Target, a SpoOB alpha-helical domain-containing protein from Sporosarcina: MNKSELTVRDAMKFARHDFLNELQLILMHMDLNNVPEARRKLLEATEHMRNDSQLSGLDMPVLETWLLTFDWNYSAFTKELETTIVPSTSARKADDQVIVEVLDGIFQQLVNGADPYADNRVNITVVITGDEWEVSLSLPGQTAPIVWNDVYEKEWAAELSRDNEYWTFTIRGH

Starting design, an 81-residue minibinder: GREEQIARIEARAAADEAGYAQLRAALEALARRIQESLRGASEELRRQFDDAFDEQRRLMQDDTERDRAIYRRELEEARRQ

The two are predicted to dock like this:
Amino acid sequence: MNKSELTVRDAMKFARHDFLNELQLILMHMDLNNVPEARRKLLEATEHMRNDSQLSGLDMPVLETWLLTFDWNYSAFTKELETTIVPSTSARKADDQVIVEVLDGIFQQLVNGADPYADNRVNITVVITGDEWEVSLSLPGQTAPIVWNDVYEKEWAAELSRDNEYWTFTIRGH
Amino acid sequence: GREEQIARIEARAAADEAGYAQLRAALEALARRIQESLRGASEELRRQFDDAFDEQRRLMQDDTERDRAIYRRELEEARRQ
């Protein structure tokens, strides 16, 4: 499947088929009396649905599509997602094409340094206030450093910090 | 034309509605099978599965309502033009 051609509706249809497949796998484990694996799969399916449900109300189709297809494009990572829309009287909306370009550029760098056999969890937080946006990424400690470029510093406020065993990268724009 | 565009939106909305109905039926069939397999299990384990299924029901309802709102908006737009 050419994922660059997906729309929000096509991505939602694909997610619906994926969920049906997950339900069938859970039922198969129950038919084999493998209750612990059935439980694990149910919790995983619930978390996947919770992540998809957080996309409700964004009204940002480029960003929604990127988030819905993340697992296909960046299978070395497991995302934990939190999105927030802060009410605003601004007539302008954040440009989700820009947000996606930032996110995708970062993950293209991260995937090059990722161990595909490790459990690479990444926390992604997106906060949108009118035309302003903030993306925060928390990555486990030995994840490859993000290579800064002039566009990040020139166009957007960017911060990189390390706290305990996590790197936190935060970038803001409008 | 416009009448053909409206018919396409309505057809896709009906197909997506049927897809969500299939998901709900599959979820309830799975819940019944798991409840049968958990007879004799501890109350805590049964409750954990029930809570997970309740959350999935809620999330499916939220997704269904979001999908309906999207198609309603598209139909209103198409009919105004």
């Amino acid at each position: 499947m050419n994922k660059s051609e997906l729309t929000v509706r096509d991505a939602m249809k694909f997610a619906r088929h994926d969920f049906l497949n997950e339900l069938q796998l859970i039922l198969m484990h129950m038919d084999l009396n493998n209750v612990p694996e059935a439980r694990r799969k149910l919790l995983e399916a619930t978390e996947h649905m919770r992540n998809d449900s957080q996309l409700s109300g964004l009204d940002m189709p480029v960003l929604e599509t990127w988030l819905l297809t993340f697992d296909w494009n960046y299978s070395a990572f497991t995302k934990e997602l939190e999105t927030t829309i802060v009410p605003s009287t601004s007539a302008r909306k954040a440009d989700d094409q820009v947000i996606v370009e930032v996110l995708d550029g970062i993950f293209q760098q991260l995937v090059n340094g990722a161990d595909p056999y490790a459990d690479n969890r990444v926390n992604i937080t997106v906060v949108i206030t009118g035309d302003e946006w903030e993306v925060s990424l928390s990555l486990p400690g030995q994840t490859a450093p993000i290579v800064w470029n002039d566009v990040y510093e020139k166009e957007w406020a960017a911060e990189l910090s390390r706290d305990n065993e996590y790197w936190t990268f935060t970038i803001r724009g409008h | 034309g416009r009448e053909e565009q409206i018919a396409r939106i309505e057809a896709r909305a009906a197909a997506d509605e049927a897809g969500y109905a299939q998901l709900r039926a599959a979820l309830e069939a799975l819940a019944r099978r798991i409840q049968e397999s958990l007879r004799g299990a501890s109350e805590e384990l049964r409750r954990q599965f029930d809570d997970a299924f309740d959350e999935q029901r809620r999330l499916m309802q939220d997704d269904t309502e979001r999908d309906r709102a999207i198609y309603r908006r598209e139909l209103e737009e198409a009919r105004r033009q």

The site is a mostly helical surface, against which the binder lays two helices. Target F19, L20, L23, I26, L27, L42 and M49 form a hydrophobic patch, covered by binder residues such as L23, L30, F49 and F53. Charged residues surround it: target R9, R16, D31 and E64 pair with binder E74, D16, R33 and R66, respectively. All structures and effects here are computed predictions, with nothing measured in a lab.

Each mutant is compared with the baseline, the best design so far, which is initially the starting design.

## Mutant 1: R12→Y

The predicted verdict on R12→Y is an equivalent binder. In the binder's first helix, R12 sits near the like charges of target R9 and K13. Tyrosine removes that repulsion but only grazes K13, and binder E74 loses its salt bridge to target R9. The effects may cancel, or both may be small. The baseline stands.

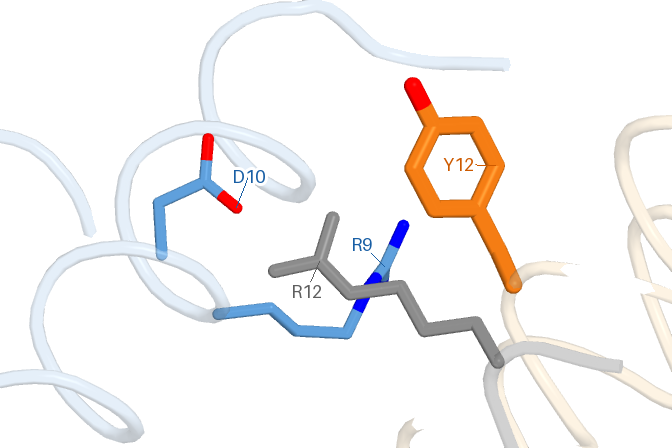
R12→Y beside target R9 and D10, with the old side chain in gray, the new one in orange and target residues in blue. The close-ups each come from a single predicted structure, whose polar contacts are dashed; the text follows the consensus of the predictions, so the two can differ.

## Mutant 2: D16→A

Modelling estimates that D16→A diminishes binding. Binder D16, in the first helix, forms a salt bridge with target R16, which alanine cannot do. Losing that pair is a plausible cause, but the mutant cannot be placed reliably on the target, so its contacts are unknown. D16 stays.

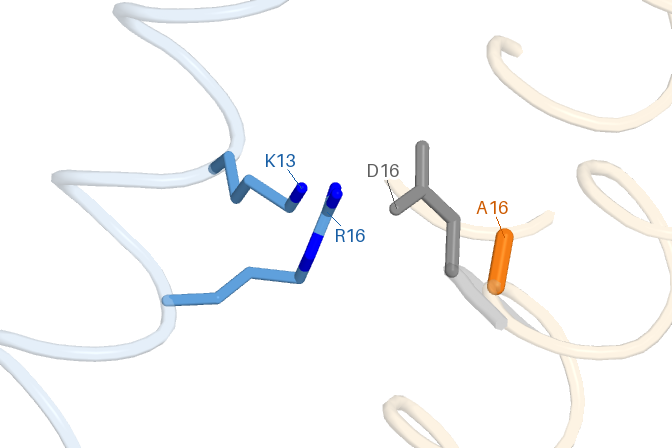
D16→A with target K13 and R16.

## Mutant 3: L23→I

For binding to the target, L23→I is predicted to be neutral. Either side chain at this first-helix position rests against target R16, F19 and L20. The patch seems to accept a hydrophobic residue of this size with either branching pattern, and the baseline keeps leucine.

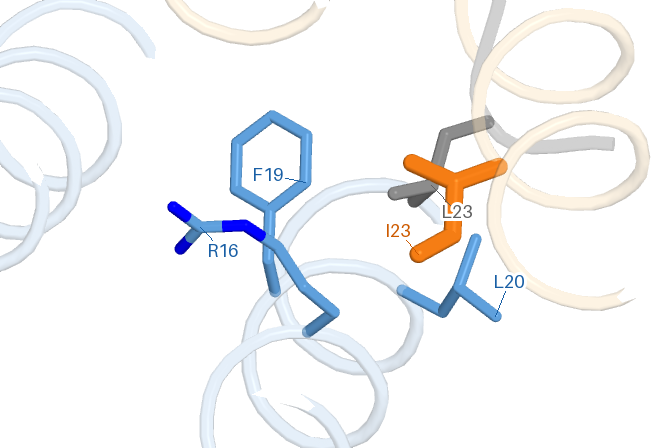
L23→I with target R16, F19 and L20.

## Mutant 4: R12→K

R12→K earns a computed verdict of equivalent binding. Lysine keeps the positive charge and remains near target R9, though no longer near K13. Since arginine, tyrosine and lysine fare alike, binder position 12 probably contributes little. The mutation is set aside.

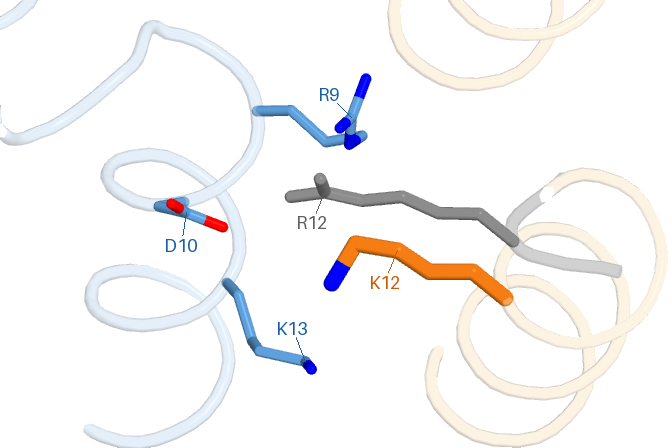
R12→K near target R9, D10 and K13.

## Mutant 5: D62→T

By our estimate, D62→T leaves binding unchanged. In the binder's second helix, D62 has no consistent partner, and threonine only brushes target S53 and S56. The position appears too peripheral for this swap to matter, and D62 remains.

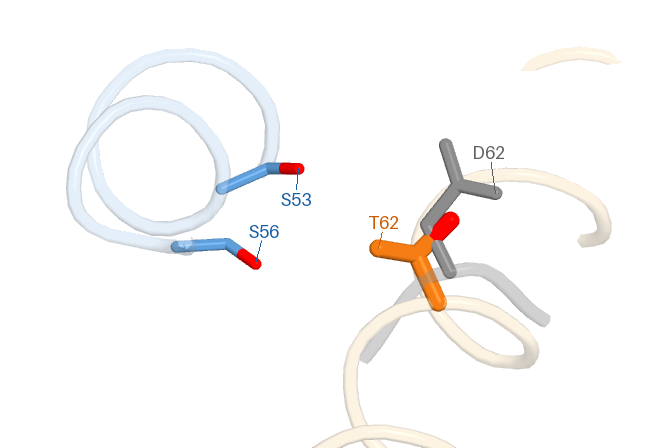
D62→T with target S53 and S56.

## Mutant 6: D67→I

For predicted binding, D67→I is strongly beneficial. The aspartate, in the binder's second helix, hardly reaches target M12, whereas isoleucine packs against both M12 and R9. Methionine and the hydrocarbon stem of arginine offer a nonpolar surface, which likely suits isoleucine much better than a carboxylate that is costly to strip of water. This mutant becomes the baseline.

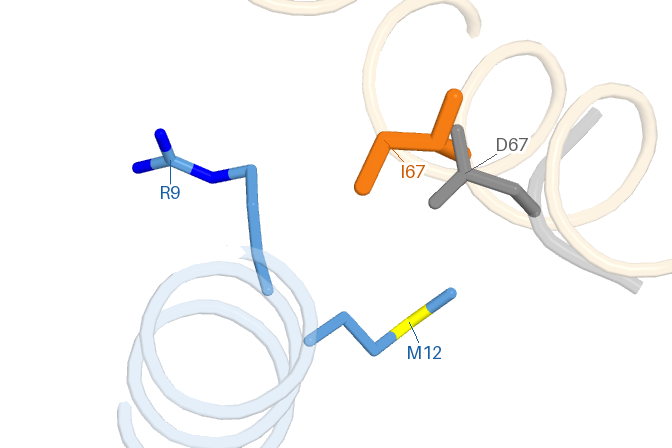
D67→I with target R9 and M12.

## Mutant 7: Q56→V

On Q56→V, the modelled verdict is an equivalent binder. In the baseline, Q56 of the binder's second helix touches target F19, T46 and M49 and hydrogen-bonds to T46. Valine still meets F19 and T46 but gives up M49 and the hydrogen bond. Its nonpolar surface may make up the difference. Q56 is retained.

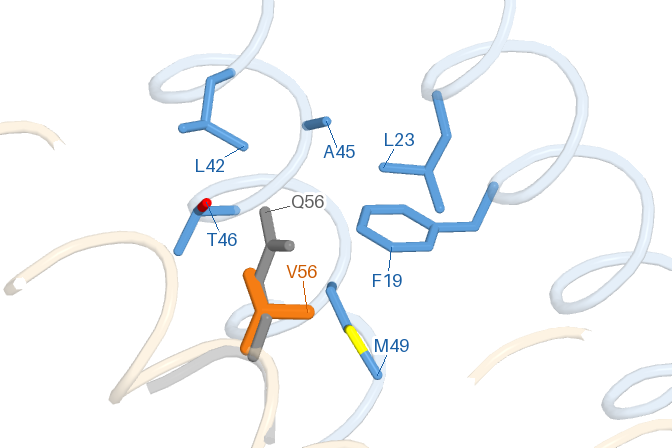
Q56→V among target residues including F19, T46 and M49.

## Mutant 8: Q48→T and R73→E

Modelling suggests that Q48→T and R73→E together do not change binding. Both lie in the binder's second helix. Position 48 trades a hydrogen bond to target R39 for packing against T46, while position 73 turns a salt bridge with target E5 into a meeting of like charges.

The binder also shifts: its D16 moves from target R16 to R9, and its L27 from target L23 to F19. Gains may offset losses, but the two mutations cannot be judged separately. Neither is carried forward.

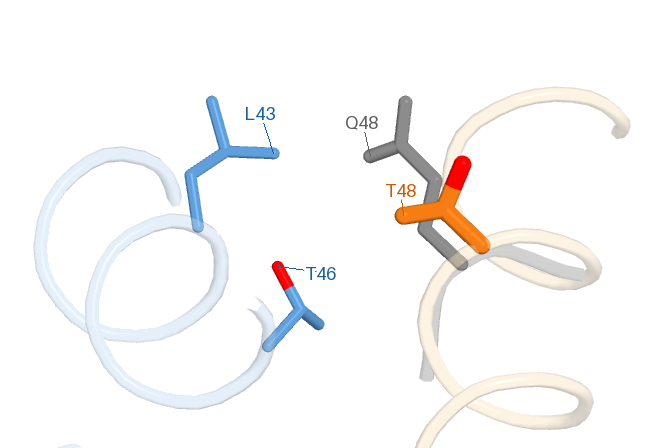
Q48→T with target L43 and T46, the old binder overlaid on the new pose.

## Mutant 9: D16→W

For binding to the target, D16→W is expected to be detrimental. Tryptophan gives up the salt bridge to target R16 and lies against R9. The binder repositions, gaining first-helix contacts with target L20, Q24 and L27 while losing second-helix contacts with target T46 and M49. Both a small and a large uncharged replacement fall behind, which suggests that the negative charge matters. The baseline keeps D16.

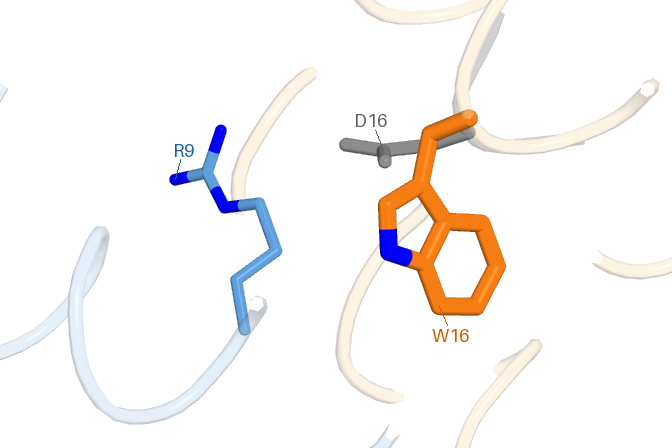
D16→W with target R9, the old binder overlaid on the new pose.

## Mutant 10: A26→L

The predicted verdict on A26→L is an impaired binder. In the binder's first helix, A26 lightly touches target L20 and L23, and leucine makes fuller contact with L20. That looks like a good chemical match, so the contacts do not explain the loss, although crowding is possible. Alanine stays.

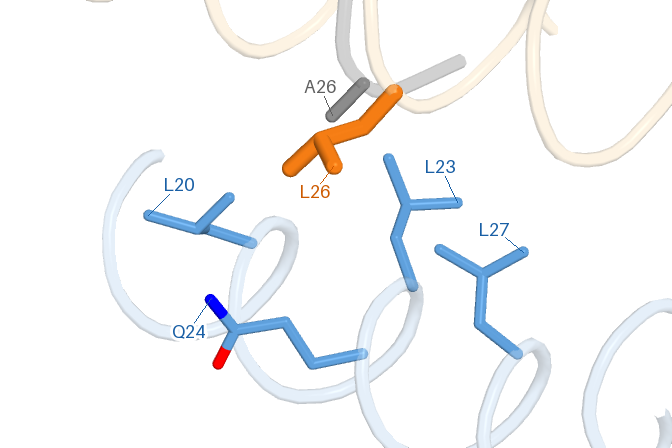
A26→L with target L20, L23, Q24 and L27.

## Mutant 11: E74→W

We estimate that E74→W sharply diminishes binding. Near the end of the binder's second helix, E74 forms a salt bridge with target R9. Tryptophan instead lies against target M1, E5 and L6 and hydrogen-bonds to E5. Binder D16 switches to target R9, binder D63 takes over target R16, and binder L27 loses target L23.

Mutant 1 loses the same E74 bridge without penalty, so that loss alone is an unlikely explanation. Accommodating the bulky ring may add a cost. The mutation is dropped.

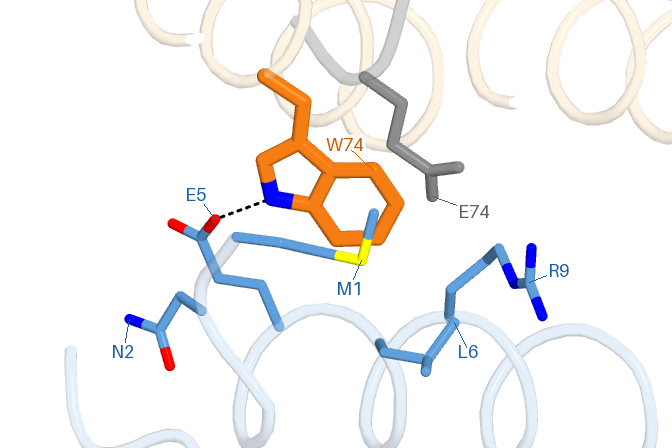
E74→W with target M1, N2, E5, L6 and R9.

## Mutant 12: F49→D

For computed binding, F49→D is beneficial. In the binder's second helix, F49 rests against target R39 and L42. Aspartate gives up L42 but stays against R39 and forms a salt bridge with it, which plausibly outweighs the lost hydrophobic contact. Binder Q22 and L38 also gain contacts with target L20 and R39, respectively, while binder R33 leaves target L27. The new baseline carries D67→I and F49→D.

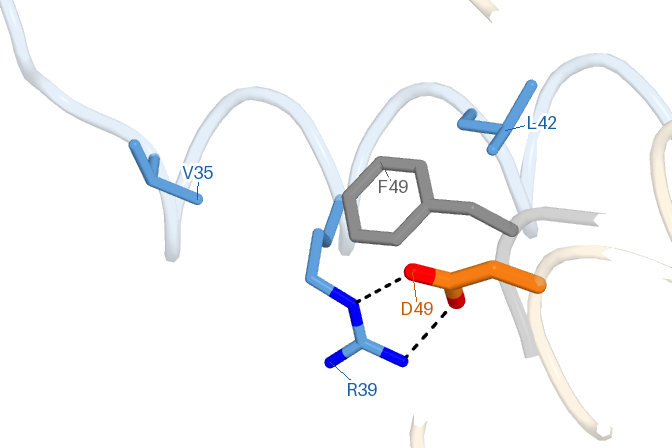
F49→D with target V35, R39 and L42.

## Mutant 13: I67→D

On I67→D, the modelled verdict is a severely impaired binder. Restoring aspartate reduces the packing against target R9 and M12 to a glancing touch. This mirrors mutant 6 in a different background and supports the inference that the spot favors a nonpolar side chain, despite the nearby arginine. I67 stays.

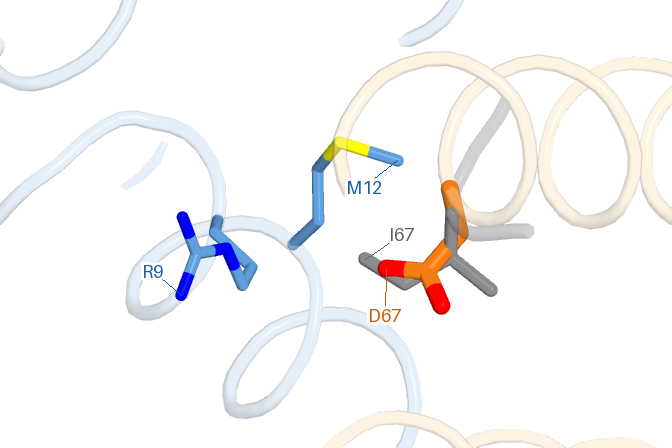
I67→D with target R9 and M12.

## Mutant 14: L45→Y

Modelling estimates that L45→Y does not change binding. L45, in the binder's second helix, leans on target R39. Tyrosine keeps that contact and adds hydrogen bonding to R39, partly through backbone, while binder E74 picks up target M1. Such hydrogen bonds may gain little because they replace bonds to water. The baseline keeps leucine.

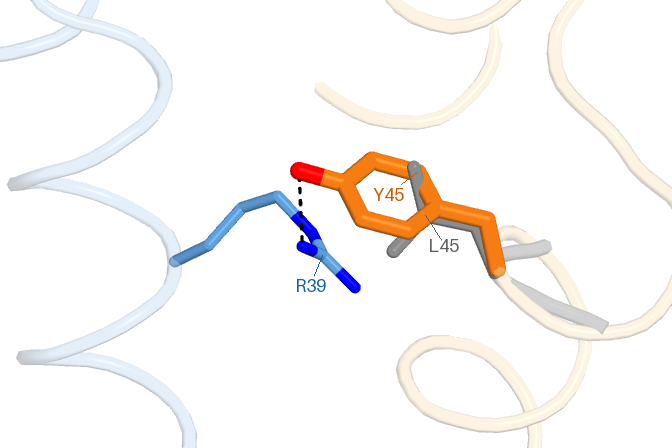
L45→Y with target R39.

## Mutant 15: D49→F and F53→I

For binding to the target, D49→F with F53→I is predicted to be beneficial. Position 49 gives up its salt bridge to target R39, and the restored phenylalanine settles against target L23 and L42. One turn along the second helix, F53 contacts target L42 in the baseline, whereas I53 meets F19. The binder shifts, so that its D16 pairs with target R9 and K13 in place of R16.

The smaller residue at 53 may let F49 sit further into the hydrophobic patch, though this comparison tests only the pair. Both mutations are kept.

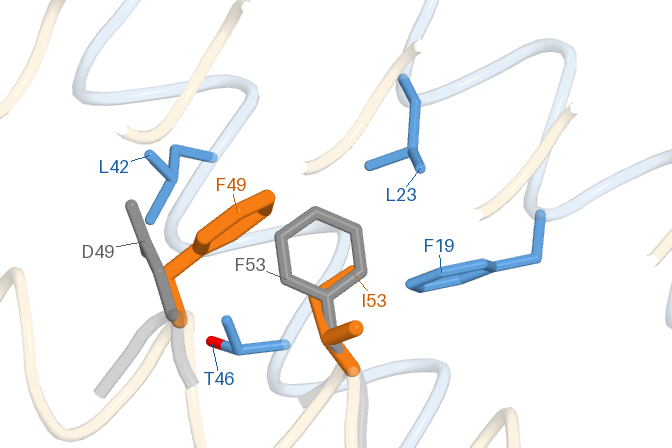
D49→F and F53→I with target F19, L23, L42 and T46, the old binder overlaid on the new pose.

## The best design and what the target favors

Mutant 15 is the best overall, ranking far above the start, with a confidently predicted interface. Because position 49 returns to phenylalanine, its net mutations are F53→I and D67→I. It differs from mutant 6 only by F53→I, so the successive rankings imply that isoleucine helps when F49 is present.

Its sequence: GREEQIARIEARAAADEAGYAQLRAALEALARRIQESLRGASEELRRQFDDAIDEQRRLMQDDTERIRAIYRRELEEARRQ

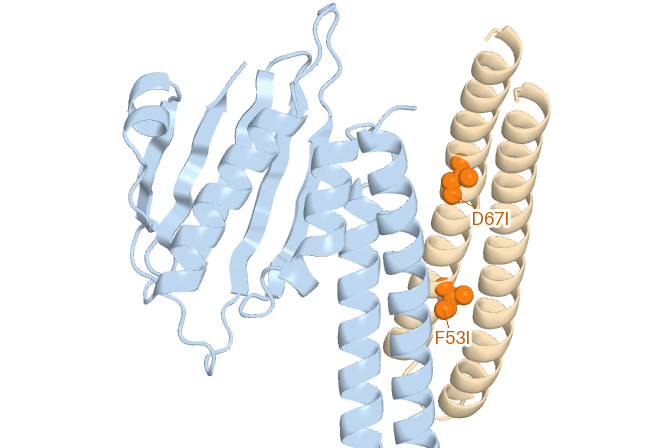
The whole final complex, with the target in pale blue, the binder in pale orange and side chains that differ from the start as orange spheres.

The predictions favor a hydrophobic center supplied by both binder helices. Binder L23, L27, L30, I34 and L38 cover the target's nonpolar stripe from F19 to M30, while binder L45, F49 and I53 between them meet target F19, L23, L42 and L43. Position 49 appears to depend on its neighbor: aspartate does better beside F53, but phenylalanine with I53 is the best pairing tried. The clearest preference is at binder position 67, for a nonpolar side chain such as isoleucine against target R9 and M12.

Around that center, the predictions favor an acidic residue at binder position 16, facing the target's basic R9, K13 and R16. Binder R33, D63, R66 and R73 also pair with target D31, R16, E64 and E5, though none is tested alone. Binder positions 12, 23, 45, 56 and 62 tolerate the substitutions tried without gaining from them. The changes to avoid, on these predictions, are aspartate at 67, loss of the acid at 16, and added bulk in the form of leucine at 26 or tryptophan at 74.